Researcher: The target is a DUF2283 domain-containing protein from Chthonomonadetes, possibly just one domain of it, and the binder is a nanobody.

Target sequence: MPSFELRYDEDNDVLEVTFASPDERLARSFALNDHIFLYADPSFNILAGMAFYNYSSLLLVSETELTELAGLSEAQRQACLNLLLDRPASLFFDLTDPDQLIARVIAPDLEPLVLSSYP

Starting nanobody: QVQLQESGGGLVQAGGSLRLSCAASGSTSGIIYMGWYRQAPGKEREFVAAITKGGVTAYADSVKGRFTISRDNAKNTVYLQMNSLKPEDTAVYYCAVFQFSGGFNYYWGQGTQVTVSS

In silico complex, binder last:
């Protein structure tokens, strides 16, 4: 498994993930939506980090929409989705409907908290 | 370590109300959310409600409109106001805390019995 560091800012409700030995020279910030950010190279090959704003709230909802991916070219969108499907991103993130850009934020090795809206 | 103590359970007639409390003590920094689960005999433990430090709530569909979760951040205490109780609400109610402290941790209370008679 890749090494990573986690920091949770309780006062601002932000989870930050930094992966060991990332190539920071190429990493850029990319928004998935208003709350979830990736730090990755522009081609989406290497994930350097992630940030989750309002993390506790993200964990309590059953789904979140990755609205910013709709604005990418088809090739870039697919590369980003492929990056999100694999470790280490998949430890924090379950792409429940990639075609609709829908995901569930999760905590590693933990069951999702809220299932109340599922039929 | 987080220690959880529930209180407020008991026997009540259908249509009645109860208020549960759960106080967290010990190493309580980094609490992400606090909440309640319940387990009826012969059933799996199910989610009831949760609340974040900022006051965002979530509820199981079966309790929406009848139960209200709240918290006192200064006391690290969560409350569950249960109104319009039904016999199917009968269960052991468990307080739960989700915390980040060097890693992700779940803590559970020992549970408090709620019995709703028809």
């Amino acid at each position: 498994m890749p090494s990573f560091e986690l920091r949770y800012d309780e006062d601002n409700d932000v989870l930050e993930v930094t992966f060991a030995s990332p190539d920071e020279r190429l990493a850029r910030s990319f928004a998935l939506n208003d709350h979830i950010f990736l730090y990755a190279d522009p081609s989406f090959n290497i994930l350097a980090g992630m940030a989750f704003y309002n993390y506790s709230s993200l964990l309590l909802v059953s789904e979140t929409e990755l609205t910013e991916l709709a604005g990418l070219s088809e090739a870039q969108r697919q590369a980003c989705l492929n990056l999100l499907l694999d470790r280490p991103a998949s430890l924090f993130f379950d792409l429940t409907d990639p075609d609709q850009l829908i995901a569930r934020v999760i905590a590693p090795d933990l069951e999702p908290l809220v299932l109340s809206s599922y039929p | 370590q987080v220690q959880l103590q529930e209180s407020g359970g008991g026997l009540v007639q259908a249509g009645g109300s109860l208020r549960l409390s759960c106080a967290a003590s010990g190493s309580t920094s980094g609490i992400i959310y606090m909440g309640w689960y319940r387990q009826a005999p012969g059933k799996e433990r199910e989610f009831v409600a949760a609340i974040t430090k900022g006051g965002v709530t979530a509820y199981a569909d079966s309790v929406k409109g009848r139960f209200t979760i709240s918290r006192d951040n200064a006391k690290n205490t969560v409350y569950l106001q249960m109104n319009s109780l039904k016999p199917e609400d009968t269960a052991v109610y468990y307080c739960a805390v989700f915390q980040f402290s060097g890693g992700f941790n779940y803590y559970w209370g020992q549970g408090t019995q709620v019995t709703v008679s028809s």

What is the site like?

Modeller: It is largely hydrophobic, spanning the target's strand residues L6, Y8 and L15, helical Y55 to L60, and loop residues from A107 onward, with acidic E10 on another loop. Numbering is sequential along each chain, not an antibody scheme. All structures and binding outcomes here are predictions from modelled interfaces, not measurements.

Researcher: Mutations are in the binder, and each round is compared with the parent sequence, the best so far. How does G30R/A50W/V56S/F104I affect the favourability of binding?

Modeller: It is predicted to drop sharply, with no reliable placement on the target. In the parent, the G30 backbone in CDR1 hydrogen-bonds to target E10, while F104 in CDR3 nestles among target L6, L15, Y55, A107, P108 and L110. Isoleucine may underfill that pocket, or tryptophan at 50 may crowd target L60, but the mutations cannot be separated.

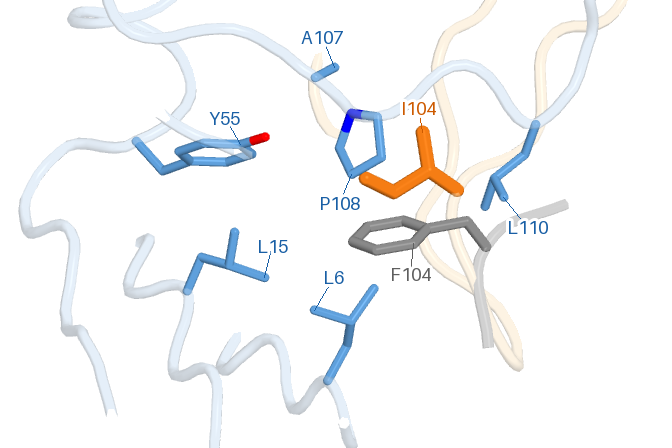
F104I beside target L6, L15, Y55 and P108, with the old side chain gray, the new one orange and target residues blue. Each close-up shows one of several predicted models, with close polar atoms joined by dashes; some don't hold up in repeat predictions, and the text doesn't count them.

Researcher: State how G30T/I32V/Y33F/F104Y alters the interaction.

Modeller: The predicted interaction is greatly diminished, and the binder's position becomes uncertain. Even modest changes could matter: valine shortens I32, which lies against target Y8 and S56, and tyrosine brings a hydroxyl into F104's mostly nonpolar surroundings. Threonine also restricts the backbone at 30.

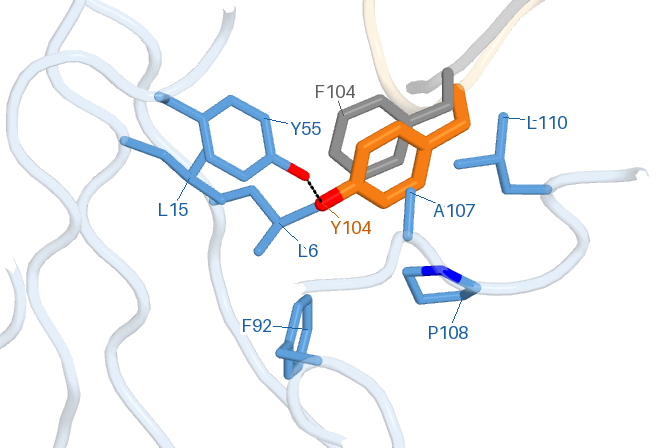
F104Y among target L6, L15, Y55, F92 and P108.

Researcher: Does S29R/Y33V/A50M/F98L reduce the binder's hold?

Modeller: No, the predicted hold becomes firmer, and this is the new parent sequence. Y33 leaned on target L59, L60 and L113, whereas V33 meets S56 and L60. L98 only grazes the patch F98 covered, M50 keeps the contact with target L60, and R29 stays peripheral. Binder I32 now also reaches target Y55. Trimming two aromatics may let the binder settle better, though no single mutation can take the credit.

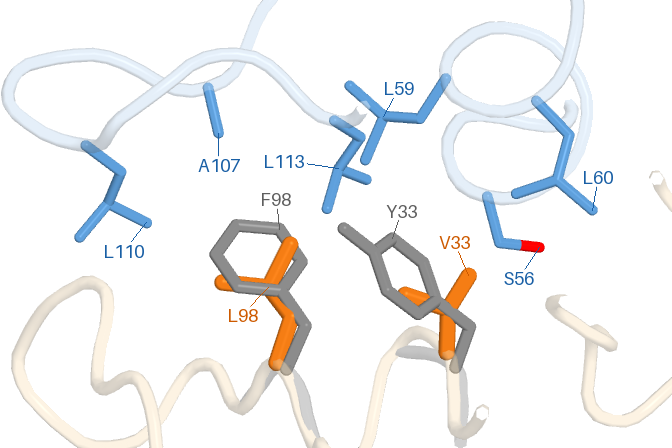
Y33V and F98L near target S56, L59, L60 and L110.

Researcher: Does T28R/I32R/A58I/F100L render the binder less effective?

Modeller: Yes, far less effective in the prediction, which finds no trustworthy binding mode. Arginine puts a charge where I32 sits against target Y8, Y55 and S56, a plausible cost. The changes at A58, beside target L60, and F100, along target L6 to Y8, may contribute.

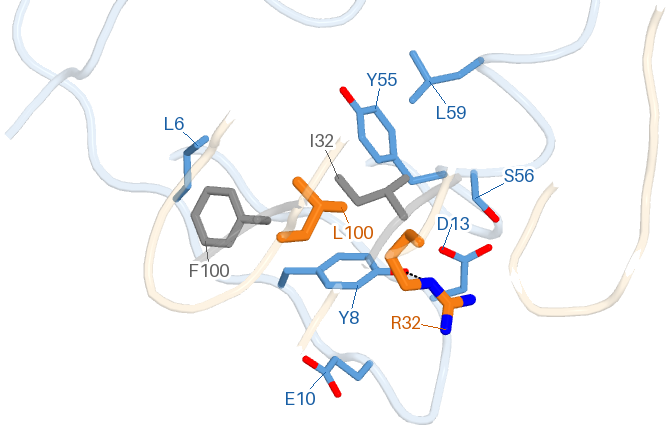
I32R and F100L with target L6, Y8, Y55 and S56.

Researcher: What does R29S/M50A/K53R/V56S do to the favourability of binding?

Modeller: It is predicted to be about unaffected, so the parent stays. In CDR2, R53 keeps lysine's salt bridge to target E10 and adds one to D11, and S56 hydrogen-bonds to target S57. Alanine at 50, however, nearly loses target L60. Gains and losses may cancel, or these polar contacts may be worth little.

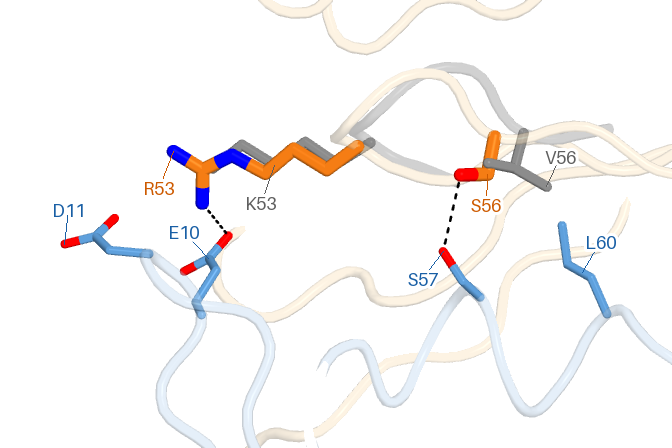
K53R and V56S near target E10, D11, S57 and L60.

Researcher: How does F104W alone alter the interaction?

Modeller: The predicted interaction is diminished. Tryptophan keeps phenylalanine's neighbours, reaches target F92 and hydrogen-bonds to target Y55, but binder V33 loses target S56. I infer that the larger ring nudges the binder out of its fit, despite the added contacts.

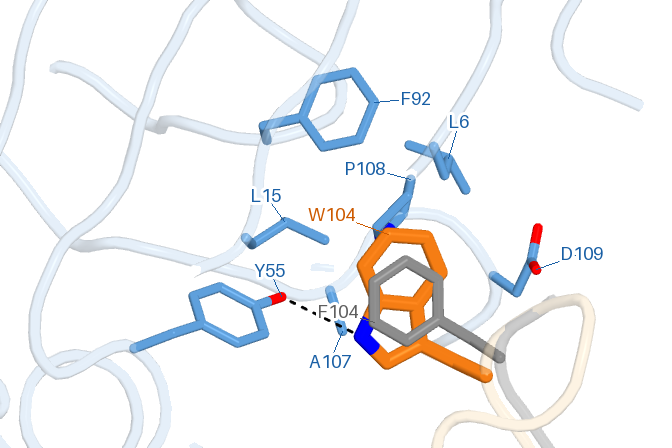
F104W among target L6, L15, Y55, F92 and P108.

Researcher: Does G30P/T57S/F100Y/F104W loosen the hold?

Modeller: Yes, the predicted hold is much reduced, and no arrangement is convincing. F104W is already unfavourable alone. Proline also lacks a backbone NH and stiffens the loop, which could disrupt the hydrogen bond from position 30 to target E10.

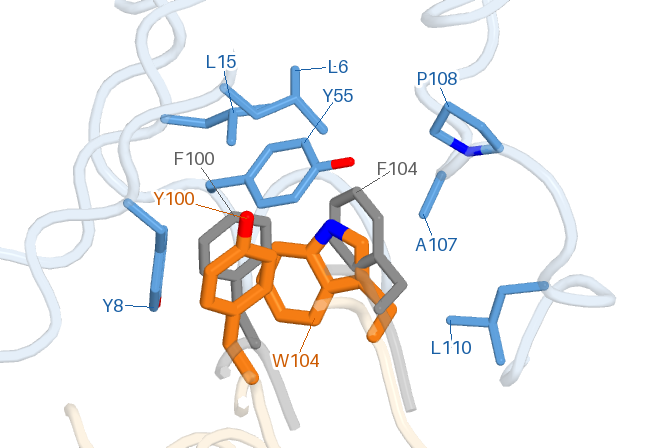
F104W and F100Y with target L6, Y8, L15 and Y55.

Researcher: Is the binder less effective with R29Y/G30H/I32H/M50L?

Modeller: Yes, it is expected to be much less effective, and its docking is unresolved. Three neighbouring CDR1 positions become aromatic at once. That may crowd the loop near target E10, and histidine is a more polar partner than I32 for target Y8 and Y55.

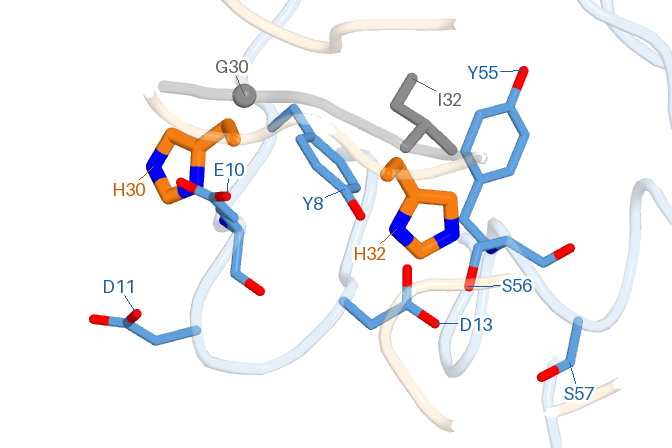
I32H and G30H, laid onto the parent's pose, near target Y8, E10 and Y55.

Researcher: How is the favourability of binding affected by G30R/I32R/I51F/F104L?

Modeller: It goes down steeply in the prediction, leaving no dependable complex to inspect. The glycine beside target E10, the isoleucine against target Y8 and the ring in the pocket by target L15 are all replaced. Any of them could be responsible, as could the added bulk at 51.

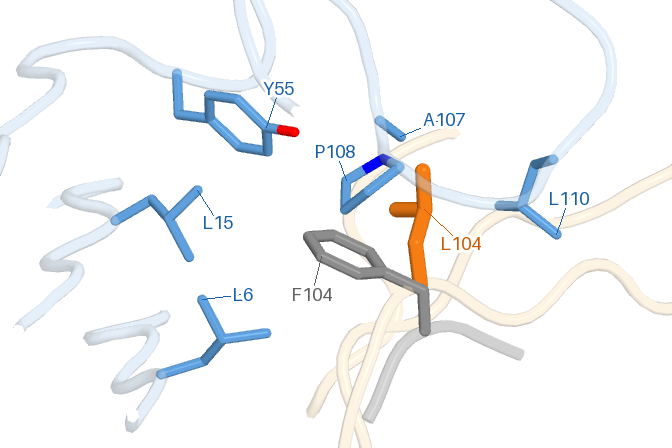
F104L, laid onto the parent's pose, among target L6, L15, Y55 and P108.

Researcher: State what R29F/I31V/I51R/F100L does to the interaction.

Modeller: The predicted interaction is greatly diminished, and the binder shifts. F29 rests against target E10, and L100 trades target L6 and R7 for Y55 while keeping Y8. Binder F104 gains target F92 but loses L15, and binder V33 and A58 lose target S56 and L60, respectively. R51 has no stable target contact. Since position 51 usually faces a nanobody's core, a charge there might distort CDR2.

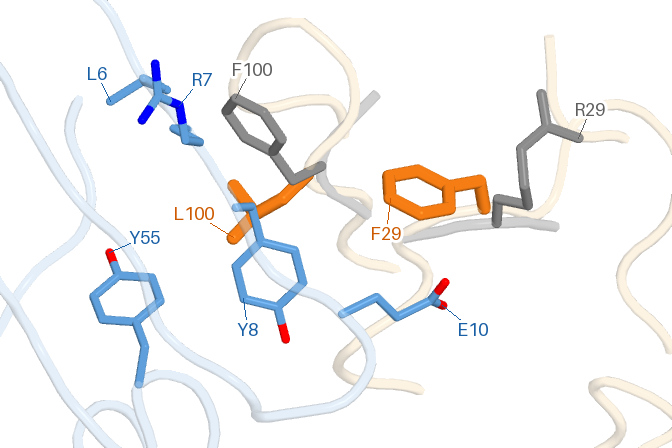
F100L and R29F with target L6, Y8, E10 and Y55.

Researcher: Does G30S/T52L/T57S/Y106T reduce the hold?

Modeller: Yes, the computed hold is far weaker, with no credible pose. T52 fits against target S56 and L60, where leucine may be too large, and G30 is replaced again. T57 and Y106 only brush the target in the parent, so its contacts say little about those mutations.

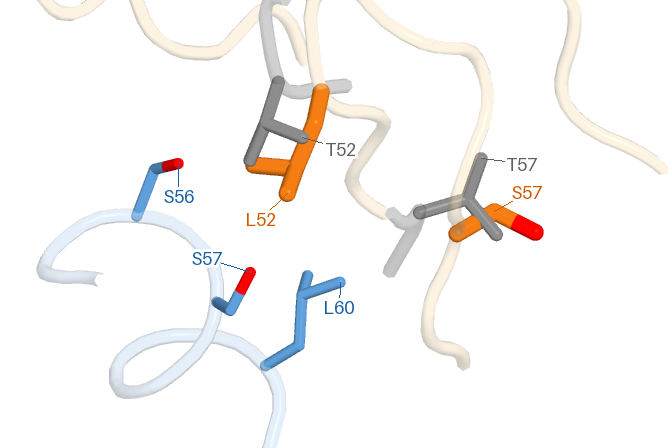
T52L and T57S near target S56, S57 and L60.

Researcher: Does F100Q make the binder less effective?

Modeller: No, it is predicted to be about equally effective, and the parent is retained. Glutamine still lies along target L6 and Y8, though it loses R7, and binder K53 gains a salt bridge to target D11. An aromatic ring seems dispensable at 100.

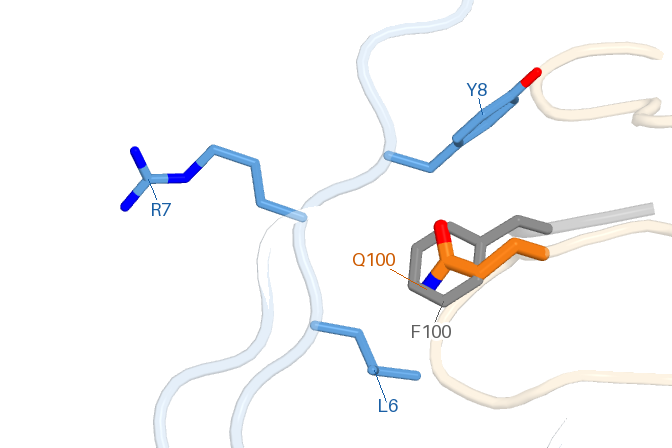
F100Q beside target L6, R7 and Y8.

Researcher: How does Y106L affect the favourability of binding?

Modeller: It is predicted to go up, making this the new parent sequence. Y106 in CDR3 only skimmed target L110, but leucine tucks against L110, L113 and Y118. In the binder's framework, Y37 now meets target Y118 and E44 hydrogen-bonds to target S117. The smaller, nonpolar side chain probably makes room for the target's C-terminal tail to lie against the framework.

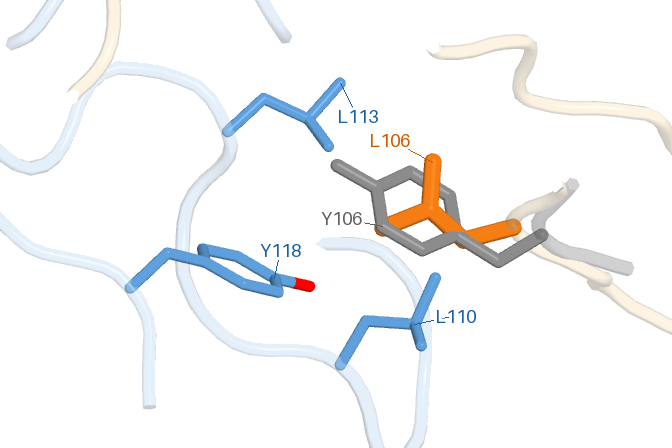
Y106L with target L110, L113 and Y118.

Researcher: How does M50L alter the interaction?

Modeller: It leaves the predicted interaction essentially unaltered, so M50 stays. Both side chains touch target L60 and L113, as expected of similarly sized hydrophobic residues. Binder I32 loses target Y55 and E44 sits less snugly against target S117, with little apparent cost.

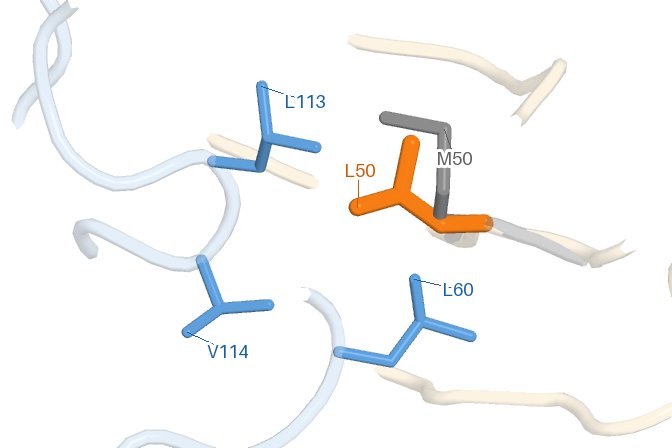
M50L near target L60, L113 and V114.

Researcher: Does T57W weaken the hold?

Modeller: No, the predicted hold is about the same, and the mutation is not kept. Like threonine, tryptophan only glances off target L60, while binder A58 loses its contact there. The ring presumably points mostly away from the target.

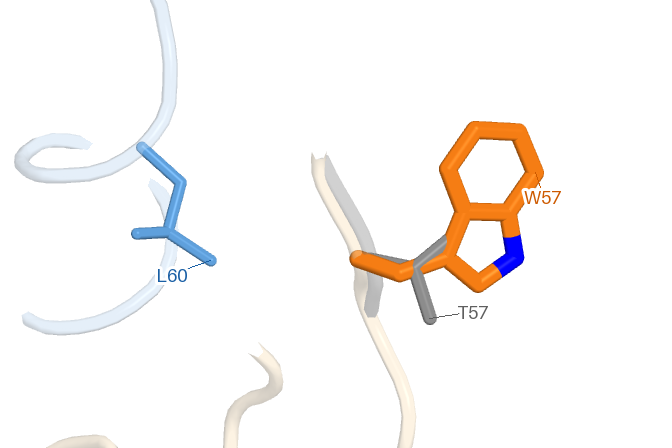
T57W beside target L60.

Researcher: Does I32L render the binder less effective?

Modeller: No, it is expected to be about as effective, so the parent stands. Leucine meets target Y8, Y55 and S56 just as isoleucine does. With size and hydrophobicity preserved, the branching seems to matter little.

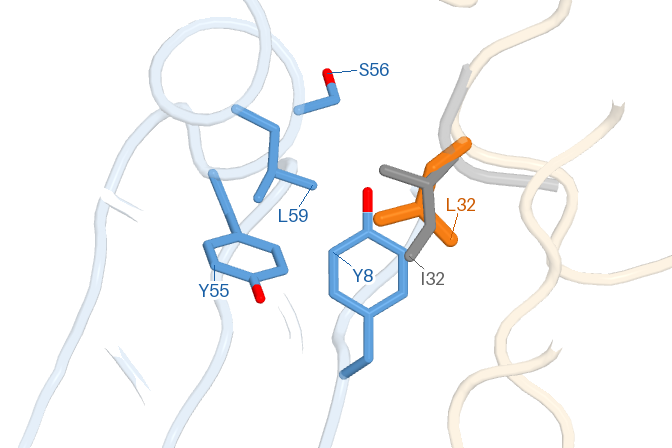
I32L with target Y8, Y55, S56 and L59.

Researcher: What happens to the favourability of binding with I32A/T52R/F100L/F104I?

Modeller: It is predicted to fall heavily, and the binder cannot be placed with confidence. Smaller side chains at 32, 100 and 104 may leave gaps around target L6, Y8 and Y55, while arginine brings bulk and charge next to target L60. Their shares are unknown.

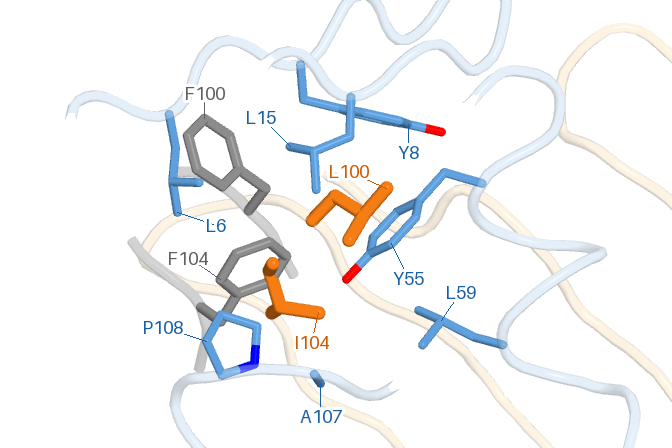
F104I and F100L with target L6, Y8, L15 and Y55.

Researcher: State how G30H/M50E/F100H/L106F alters the interaction.

Modeller: The predicted interaction is severely diminished, without a well-defined pose. Glutamate puts a charge where M50 meets target L60 and L113, and phenylalanine returns a ring to 106, where leucine does better than tyrosine. Either could hurt, as could the histidines.

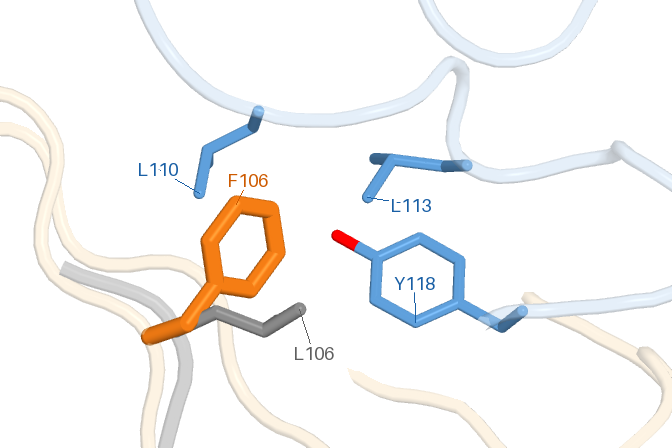
L106F, laid onto the parent's pose, near target L110, L113 and Y118.

Researcher: Which design is best overall?

Modeller: The one carrying S29R/Y33V/A50M/F98L and Y106L. It has a confidently modelled interface and is predicted to bind far better than the starting nanobody.

Final sequence: QVQLQESGGGLVQAGGSLRLSCAASGSTRGIIVMGWYRQAPGKEREFVAMITKGGVTAYADSVKGRFTISRDNAKNTVYLQMNSLKPEDTAVYYCAVLQFSGGFNLYWGQGTQVTVSS

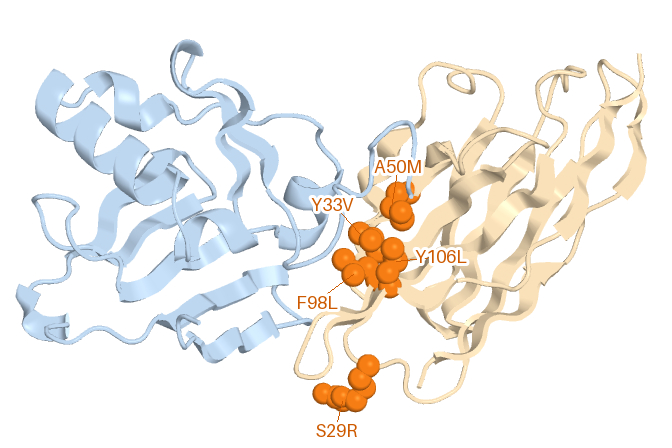
The whole final complex, with the target pale blue, the binder pale orange and side chains that differ from the start as orange spheres.

Researcher: What does this target want from a binder?

Modeller: The predictions favour well-sized hydrophobic side chains. They prefer phenylalanine to tryptophan at 104, in the pocket lined by target L6, L15, Y55, A107 and P108. At 106 they prefer leucine to tyrosine, with framework Y37, E44, R45, F47 and W108 engaging the target's tail. Isoleucine or leucine suits 32, against target Y8 and Y55, and methionine or leucine suits 50, against target L60. The best design surrounds that leucine with the smaller V33, T52 and A58 as well. Position 100 accepts phenylalanine or glutamine.

At target E10, the predictions favour keeping G30's backbone hydrogen bond and a positive charge at 53. Every variant replacing G30 fares far worse, though always with other mutations present. The same caveat applies to avoiding charges at 32, 50, 51 and 52, and aliphatic residues at 104. Extra bulk at 57 and extra polar contacts around target D11 and S57 bring no clear predicted gain.